User: Which surface does this nanobody cover on the DUF3791 domain-containing protein from Cloacibacillus porcorum?

Target: MKIGYNFYEINTHYEEAGGVDRLEKKAEFVSSCIEAYKVRHAMKGADAANMFEKEGVLDYLIDGYDVLHTQSLEYVIDEIELYLKKRGAVR

Starting nanobody: EVQLVESGGGQVETGGSLRLSCQASGSISDIRHDAWFRQRPGKEREFVATINLVDGSTTYGSSVKGRFTISRDNAKSTVYLQMNSLKPEDTAVYYCYAFSLDGPSWGQGTQVTVSS

Modelled complex:
């Protein structure tokens, strides 16, 4: 397991930015999006999370957190669907 | 790709007003949200205001609500931040932000300094 140098980079980032609190908030937001997406699309287990990672939705949500979390969860799921459609991942 | 150019920063006395502008160019039809962020001295960058281009709704950070107004001129692809009743605590570099289907774009920032 290659935790050493990823852990070092993560710890350095946390120390400089107070990043633990921000990371926790972003993780909670992403988890809420995954669960809401699962419910809307009747998906099983980790299928939504795996698709979000594969198609870049995780990065999209993290990069947009500061504006997206101010919106309703229902709206954010609509944005995810539009993102996926533009990328050709969903018809 | 979206390019953002801010203007309107400067120095103003406590209680004064400034209006920031941010003009967008490039792939502007993909923009879903415009926003302003700021970075105060010694602090991490923080959310100030956002406007949803789909429905026109606005959201404000608690420290600026009632004093700042975000608005957009769609024809000019320009977003504004009207800052009223300025306080020394509002001193910061203000960044324009656009969030499109391709991800975020940031301006270079404009300094706002509020003197006592």
């Amino acid at each position: 397991m290659k935790i050493g140098y990823n852990f070092y980079e993560i710890n350095t980032h946390y120390e400089e930015a107070g990043g633990v609190d921000r990371l926790e908030k972003k993780a909670e937001f992403v988890s809420s999006c995954i669960e809401a997406y699962k419910v809307r699309h009747a998906m099983k287990g980790a299928d939504a999370a795996n698709m979000f990672e594969k198609e870049g939705v995780l990065d999209y949500l993290i990069d947009g957190y500061d504006v997206l979390h101010t919106q309703s969860l229902e709206y954010v799921i609509d944005e995810i669907e539009l993102y996926l459609k533009k990328r050709g991942a969903v018809r | 790709e979206v390019q953002l150019v801010e203007s309107g920063g400067g120095q103003v006395e406590t209680g004064g007003s400034l209006r920031l502008s941010c003009q967008a160019s490039g792939s502007i039809s993909d923009i879903r949200h415009d926003a302003w962020f700021r970075q105060r001295p010694g602090k991490e960058r923080e959310f100030v205001a956002t406007i949803n281009l789909v429905d026109g709704s606005t959201t404000y950070g608690s420290s600026v609500k009632g004093r700042f107004t975000i608005s957009r001129d769609n024809a000019k692809s320009t977003v504004y931040l009207q800052m009223n009743s300025l306080k020394p605590e509002d001193t910061a570099v203000y960044y324009c932000y656009a969030f499109s289907l391709d991800g975020p774009s940031w301006g270079q920032g404009t300094q706002v300094t509020v003197s006592s």

Advisor: It covers a mostly helical face. The binder's CDR3 lies across target Y60, G64, V67 and L68 and reaches L82 and K86. CDR1 and CDR2 meet target Q71, Y75 and E79, while framework phenylalanines rest against target D66, V67 and T70. Numbering is sequential along each chain, with no antibody scheme. All structures and outcomes here are predicted, and none is measured.

User: Should S to K at position 100 with P to F at position 104 be considered a gain-of-binding variant?

Advisor: No, it is predicted to lose a great deal of binding against the parent, the best design so far. Both CDR3 sites keep their neighbors: 100 grazes target Y60 and 104 rests on target D63. Elsewhere, links to target Q71, V67 and K86 are lost, so the larger side chains may disturb how the loop sits.

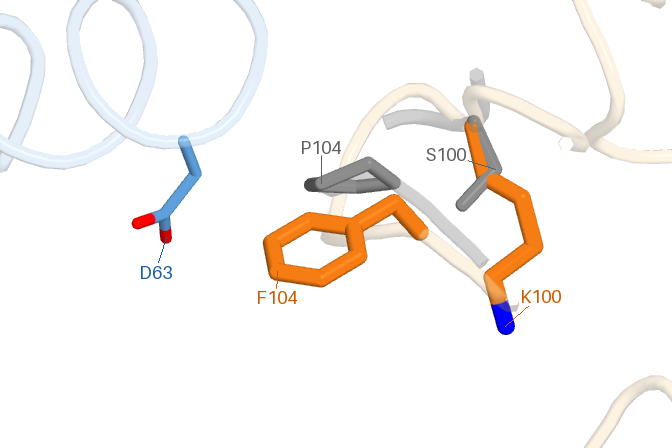
S to K at position 100 and P to F at position 104 near target D63, with old side chains gray, new ones orange and target residues blue. Throughout, dashed lines are the polar contacts of just the one model drawn; the text follows the consensus of the predictions, so the two can differ.

User: Should H to A at position 33 with D to E at position 102 go into the affinity-maturation round?

Advisor: No; the pair is expected to undermine binding. In CDR1, H33 touches target V67 and Q71 and hydrogen-bonds to Y75, whereas alanine hardly reaches V67. In CDR3, E102 keeps the negative charge but loses the salt bridge to target K86. Either loss could matter.

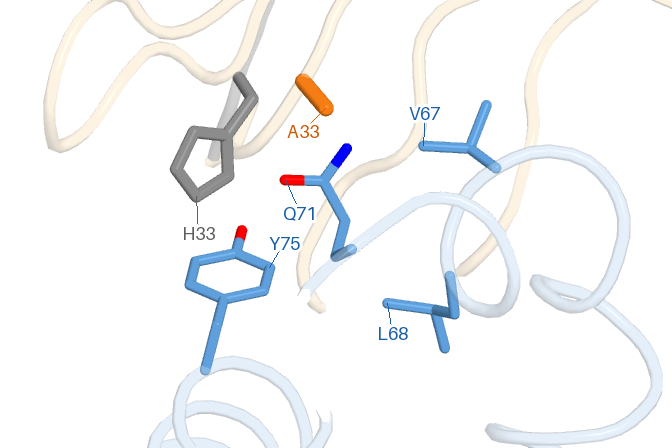
H to A at position 33, with target V67, L68, Q71 and Y75.

User: Tag Y to L at position 97 plus F to Y at position 99 as better, worse or tie.

Advisor: Worse, by prediction. In CDR3, L97 gives up tyrosine's hydrogen bond to the target D63 backbone and most of its contact with V67. Binder Y99 gains a hydrogen bond to the target Y60 backbone but also leaves V67.

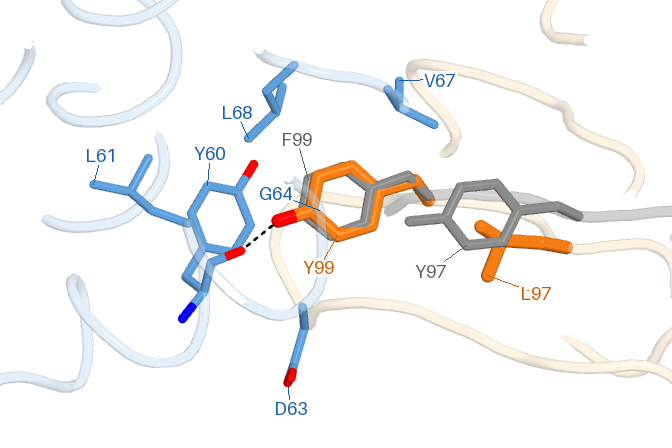
Y to L at position 97 and F to Y at position 99, with target Y60, D63 and V67.

User: Does binding survive F to L at position 99 intact?

Advisor: Yes, and predicted binding improves, so this becomes the parent. Leucine keeps target G64, V67 and L68 while releasing Y60. Binder R32 now nestles against target E79, and binder L101 against target Y83. A smaller hydrophobic side chain may let its neighbors settle closer.

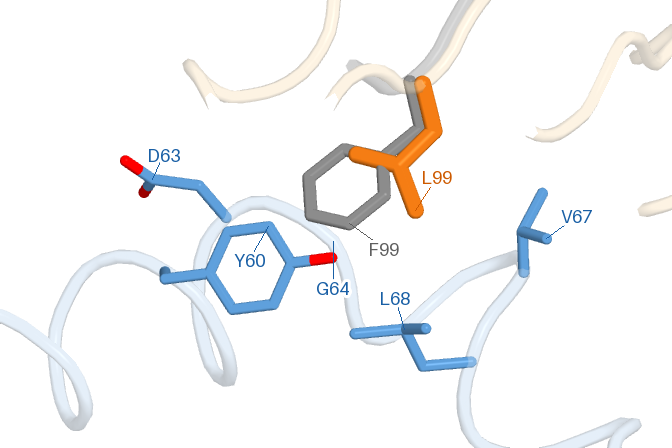
F to L at position 99, with target Y60, G64, V67 and L68.

User: Tell me what N to T at position 52 with P to N at position 104 does to affinity.

Advisor: It lowers computed affinity. In CDR2, threonine loses asparagine's hydrogen bond to target Q71. Binder N104 still meets target D63, though without proline's rigidity, and CDR3 contacts with target V67 and Y83 lapse. This trial cannot separate the two edits.

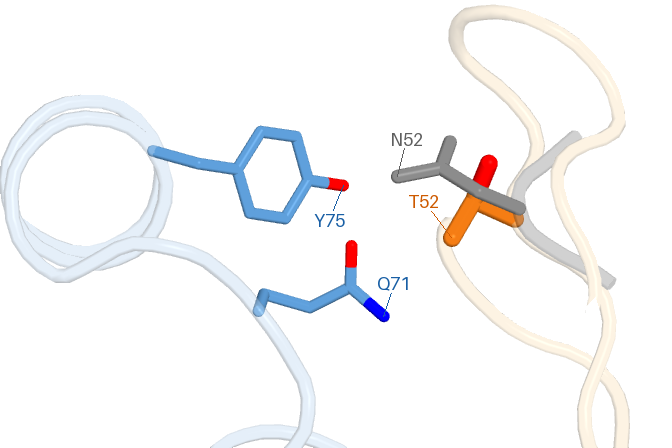
N to T at position 52, with target Q71 and Y75.

User: Would D to S at position 102 tighten or loosen the grip?

Advisor: Loosen it, as modelled. Neutral serine cannot replace aspartate's salt bridge to target K86 and finds no lasting partner. No other contact changes, which suggests the charge pair is useful in this parent.

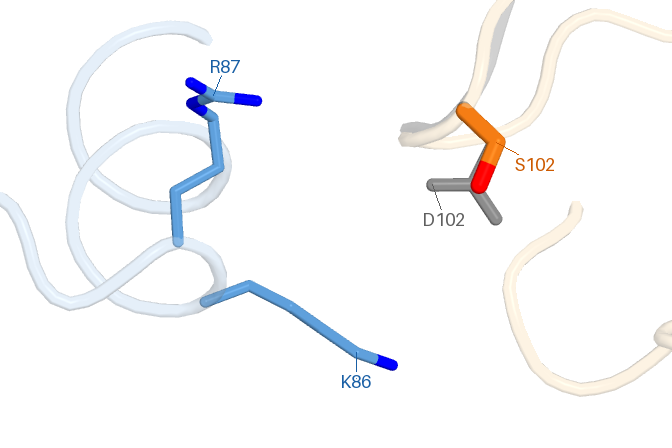
D to S at position 102, with target K86 and R87.

User: Is S to T at position 100 with L to I at position 101 a gain-of-binding variant?

Advisor: No, predicted binding falls sharply. Binder T100 still only brushes target Y60, while I101 keeps target L82, Y83 and K86 and adds Y60. The contacts don't explain the loss. Both new side chains branch next to the backbone, which might strain CDR3.

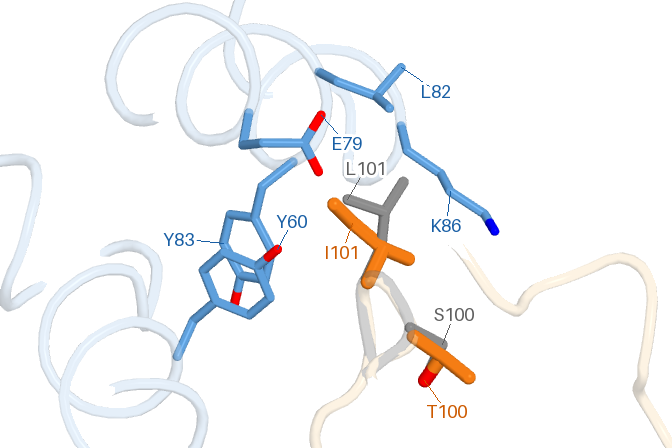
S to T at position 100 and L to I at position 101, with target Y60, L82, Y83 and K86.

User: Should H to L at position 33 with V to K at position 54 go into affinity maturation?

Advisor: Yes; the pair is predicted to boost binding, and both edits join the parent. Binder L33 keeps target V67 and Q71 but drops the hydrogen bond to Y75. In CDR2, where valine scarcely reaches target Y75, lysine lies against that ring and forms a salt bridge with target D78. Its length and charge plausibly suit this acidic edge.

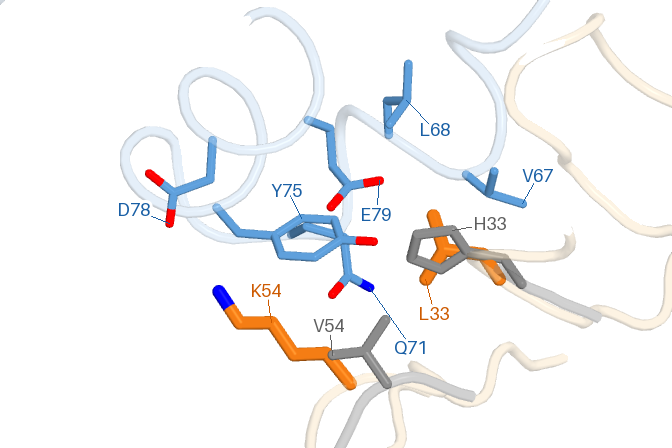
H to L at position 33 and V to K at position 54, with target V67, Q71, Y75 and D78.

User: Better, worse or tie for S to A at position 100?

Advisor: A predicted tie, so the parent keeps serine. Either residue merely skims target Y60, suggesting the hydroxyl adds little. Binder D30 loses its salt bridge to target K86 at no evident cost.

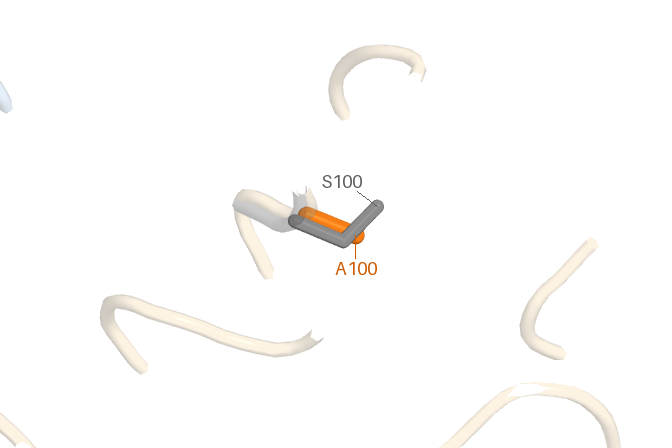
S to A at position 100, with no target residue close enough to draw.

User: Does binding survive K to I at position 54 intact?

Advisor: No, it is predicted to weaken. Isoleucine still leans on target Y75 but cannot pair with D78, and binder R32 slips off target L82. This single edit supports the idea that lysine's charge contributes.

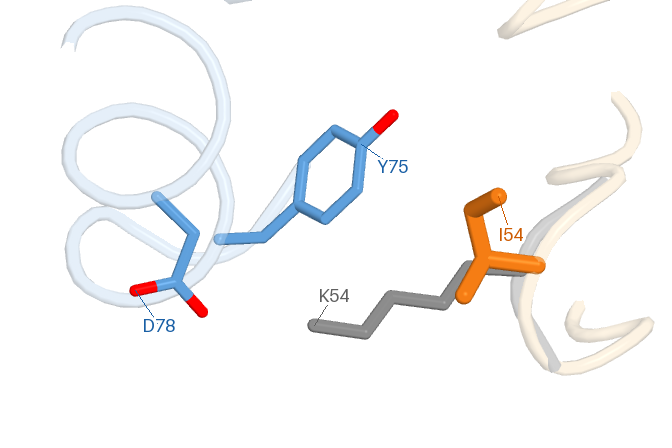
K to I at position 54, with target Y75 and D78.

User: Tell me what Y to W at position 97 with L to E at position 101 does to affinity.

Advisor: It lowers expected affinity. Binder W97 meets target V67 as tyrosine does. Binder E101 forms a salt bridge with target K86 but abandons L82 and Y83, while binder D30 loses its own bridge to that lysine. A charge pair may be poor compensation for hydrophobic contact, though tryptophan could share the blame.

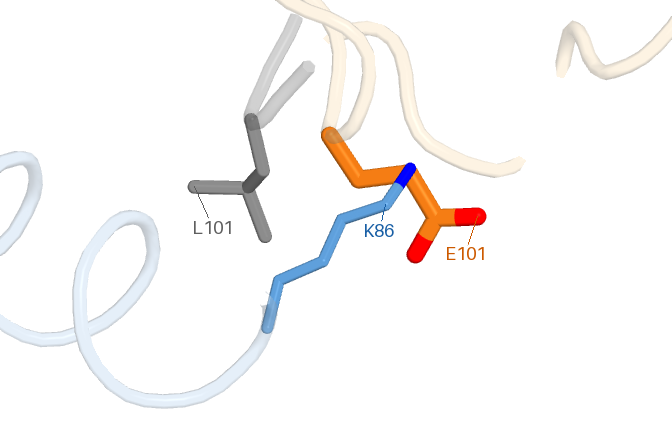
L to E at position 101 beside target K86, with the old binder laid onto the new pose.

User: Would L to F at position 33 with L to R at position 99 tighten or loosen the grip?

Advisor: Loosen it greatly, by prediction. Binder F33 adds contact with target Y75. Binder R99 bonds to target D63 and the Y60 backbone but leaves the hydrophobic V67 and L68, a patch that probably suits leucine better. The bridge from binder K54 to target D78 also breaks.

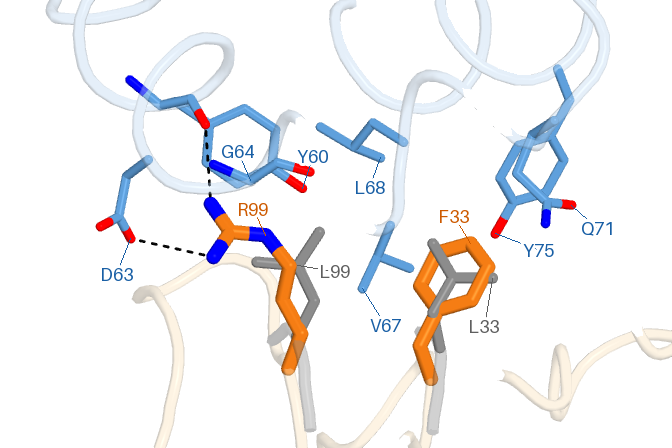
L to F at position 33 and L to R at position 99, with target D63, V67, L68 and Y75.

User: Does L to S at position 101 with G to A at position 103 count as a gain-of-binding variant?

Advisor: No, it loses modelled binding. Binder S101 retains target L82 and hydrogen-bonds to K86 but no longer reaches Y83. Binder A103 loses glycine's faint touch on target Y60. Less hydrophobic cover or a less flexible CDR3 could be responsible.

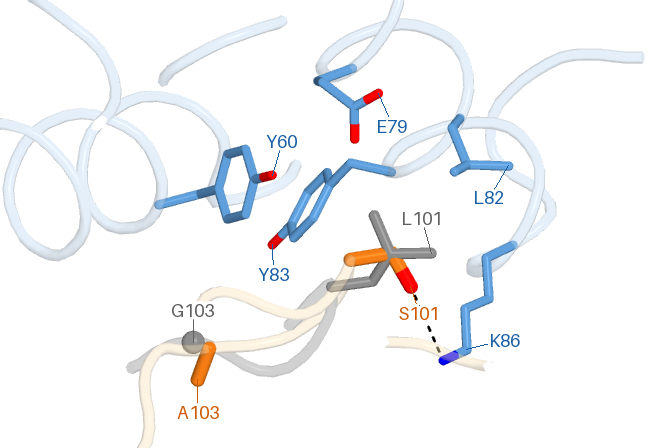
L to S at position 101 and G to A at position 103, with target Y60, L82, Y83 and K86.

User: Should R to L at position 32 with N to R at position 52 go into affinity maturation?

Advisor: Yes; computed binding rises, and this becomes the parent. The pose shifts. In CDR1, position 32 trades its salt bridge with target E79 for a seat among Y60, L82, Y83 and K86. In CDR2, position 52 gives up target Q71, stays against Y75 and bridges to both D78 and E79. Binder T59 now hydrogen-bonds to target Q71. The edits may cooperate, with one taking over the acid that the other releases.

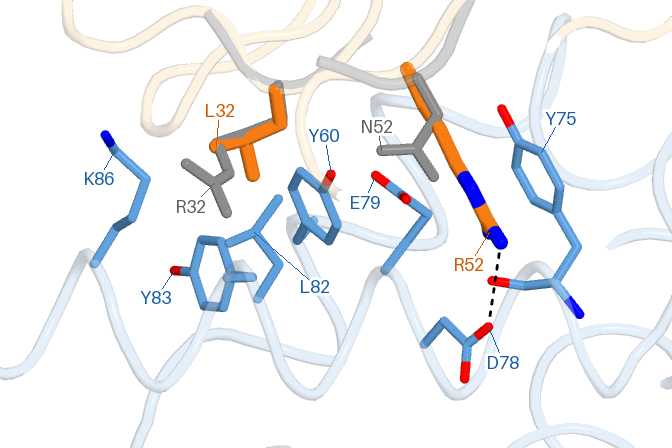
R to L at position 32 and N to R at position 52 near target D78, E79 and Y83, with the old binder laid onto the new pose.

User: Tag L to R at position 99 plus S to A at position 100: better, worse or tie.

Advisor: Far worse in the prediction. Binder R99 keeps target Y60 and L68, leaves G64 and pairs with E79. The pose moves, and binder L32 loses target Y60, L82 and Y83. Position 100 still grazes target Y60. Since alanine there is neutral in an earlier parent, arginine is the likelier cause.

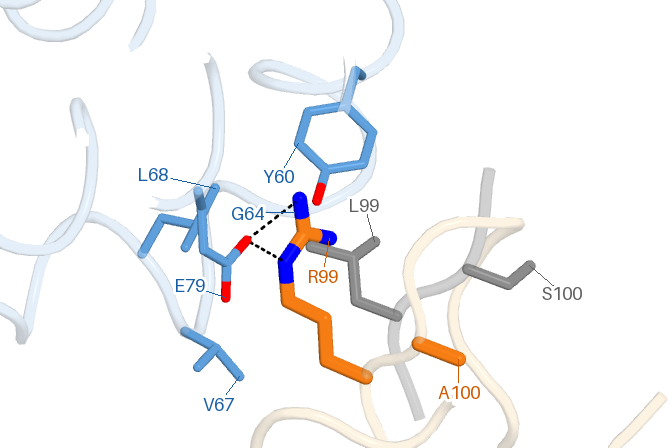
L to R at position 99 and S to A at position 100, with target Y60, G64, L68 and E79.

User: Does binding survive L to N at position 33 with K to Y at position 54?

Advisor: No, it is predicted to weaken severely. Binder N33 swaps contact with target V67 and E79 for a hydrogen bond to Y75. Binder Y54 turns to target L82, and neither it nor binder R52 bridges to target D78. Leaving that acid unpaired may explain part of the drop.

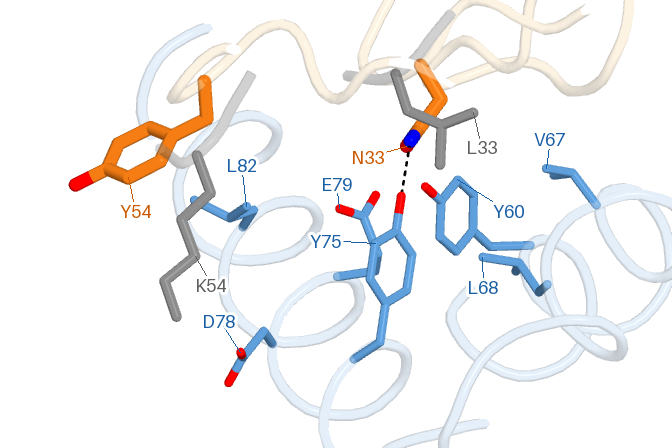
L to N at position 33 and K to Y at position 54, with target V67, Y75, D78 and L82.

User: Tell me what L to R at position 32 with K to R at position 54 does to affinity.

Advisor: It leaves predicted affinity about unchanged, so the parent stays. Binder R32 regains its bridge to target E79 and keeps L82, but loses Y60, Y83 and K86. Binder R54 preserves the bridge to target D78, while binder R52 loses its own. Gains and losses appear to balance.

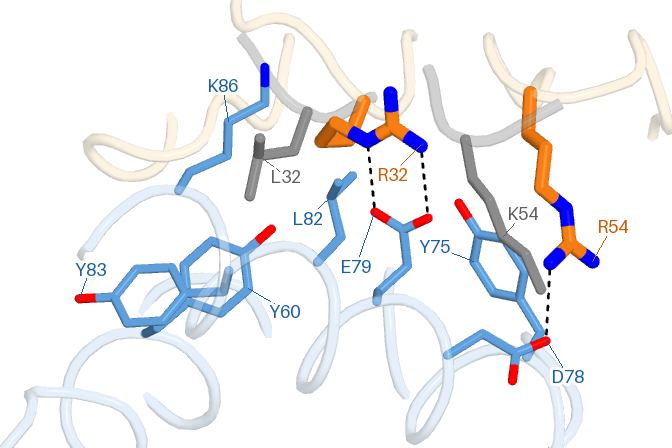
L to R at position 32 and K to R at position 54, with target D78, E79, L82 and Y83.

User: Which design is best overall, and what does this target want?

Advisor: The best carries L32, L33, R52, K54 and L99. It is predicted to bind far better than the start, with a confidently modelled interface.

Final nanobody: EVQLVESGGGQVETGGSLRLSCQASGSISDILLDAWFRQRPGKEREFVATIRLKDGSTTYGSSVKGRFTISRDNAKSTVYLQMNSLKPEDTAVYYCYALSLDGPSWGQGTQVTVSS

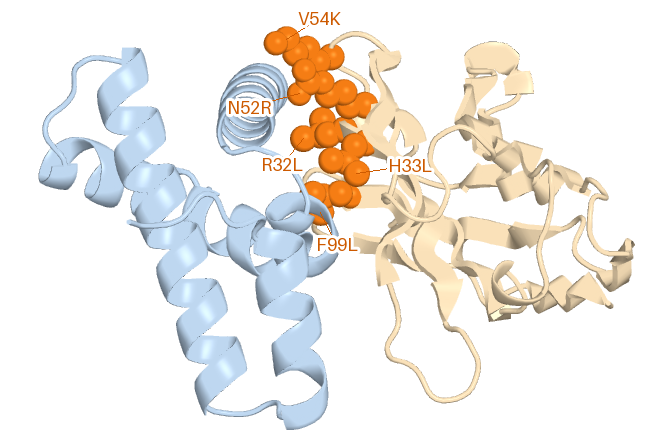
The whole final complex, target pale blue and binder pale orange, with side chains that differ from the start as orange spheres.

The predictions favor hydrophobic cover of two target patches. Binder L33, Y97 and L99, helped by framework F37, cover the region around target V67 and L68. Binder L32 and L101 cover the region around target L82 and Y83, although arginine at 32 ties when paired with R54.

Beside these patches, they favor long, positive side chains at binder 52 and 54, facing target D78 and E79. A single edit supports this at 54, while R52 is introduced only in a pair. Binder D102 beats serine in an earlier parent, though its bridge to target K86 is absent from the final interface, and position 100 tolerates serine or alanine.

The predictions argue against removing the charge at 54 and, from paired edits, against arginine at 99, polar residues at 101 and larger side chains at 100. An added salt bridge does not reliably repay lost hydrophobic contact in CDR3.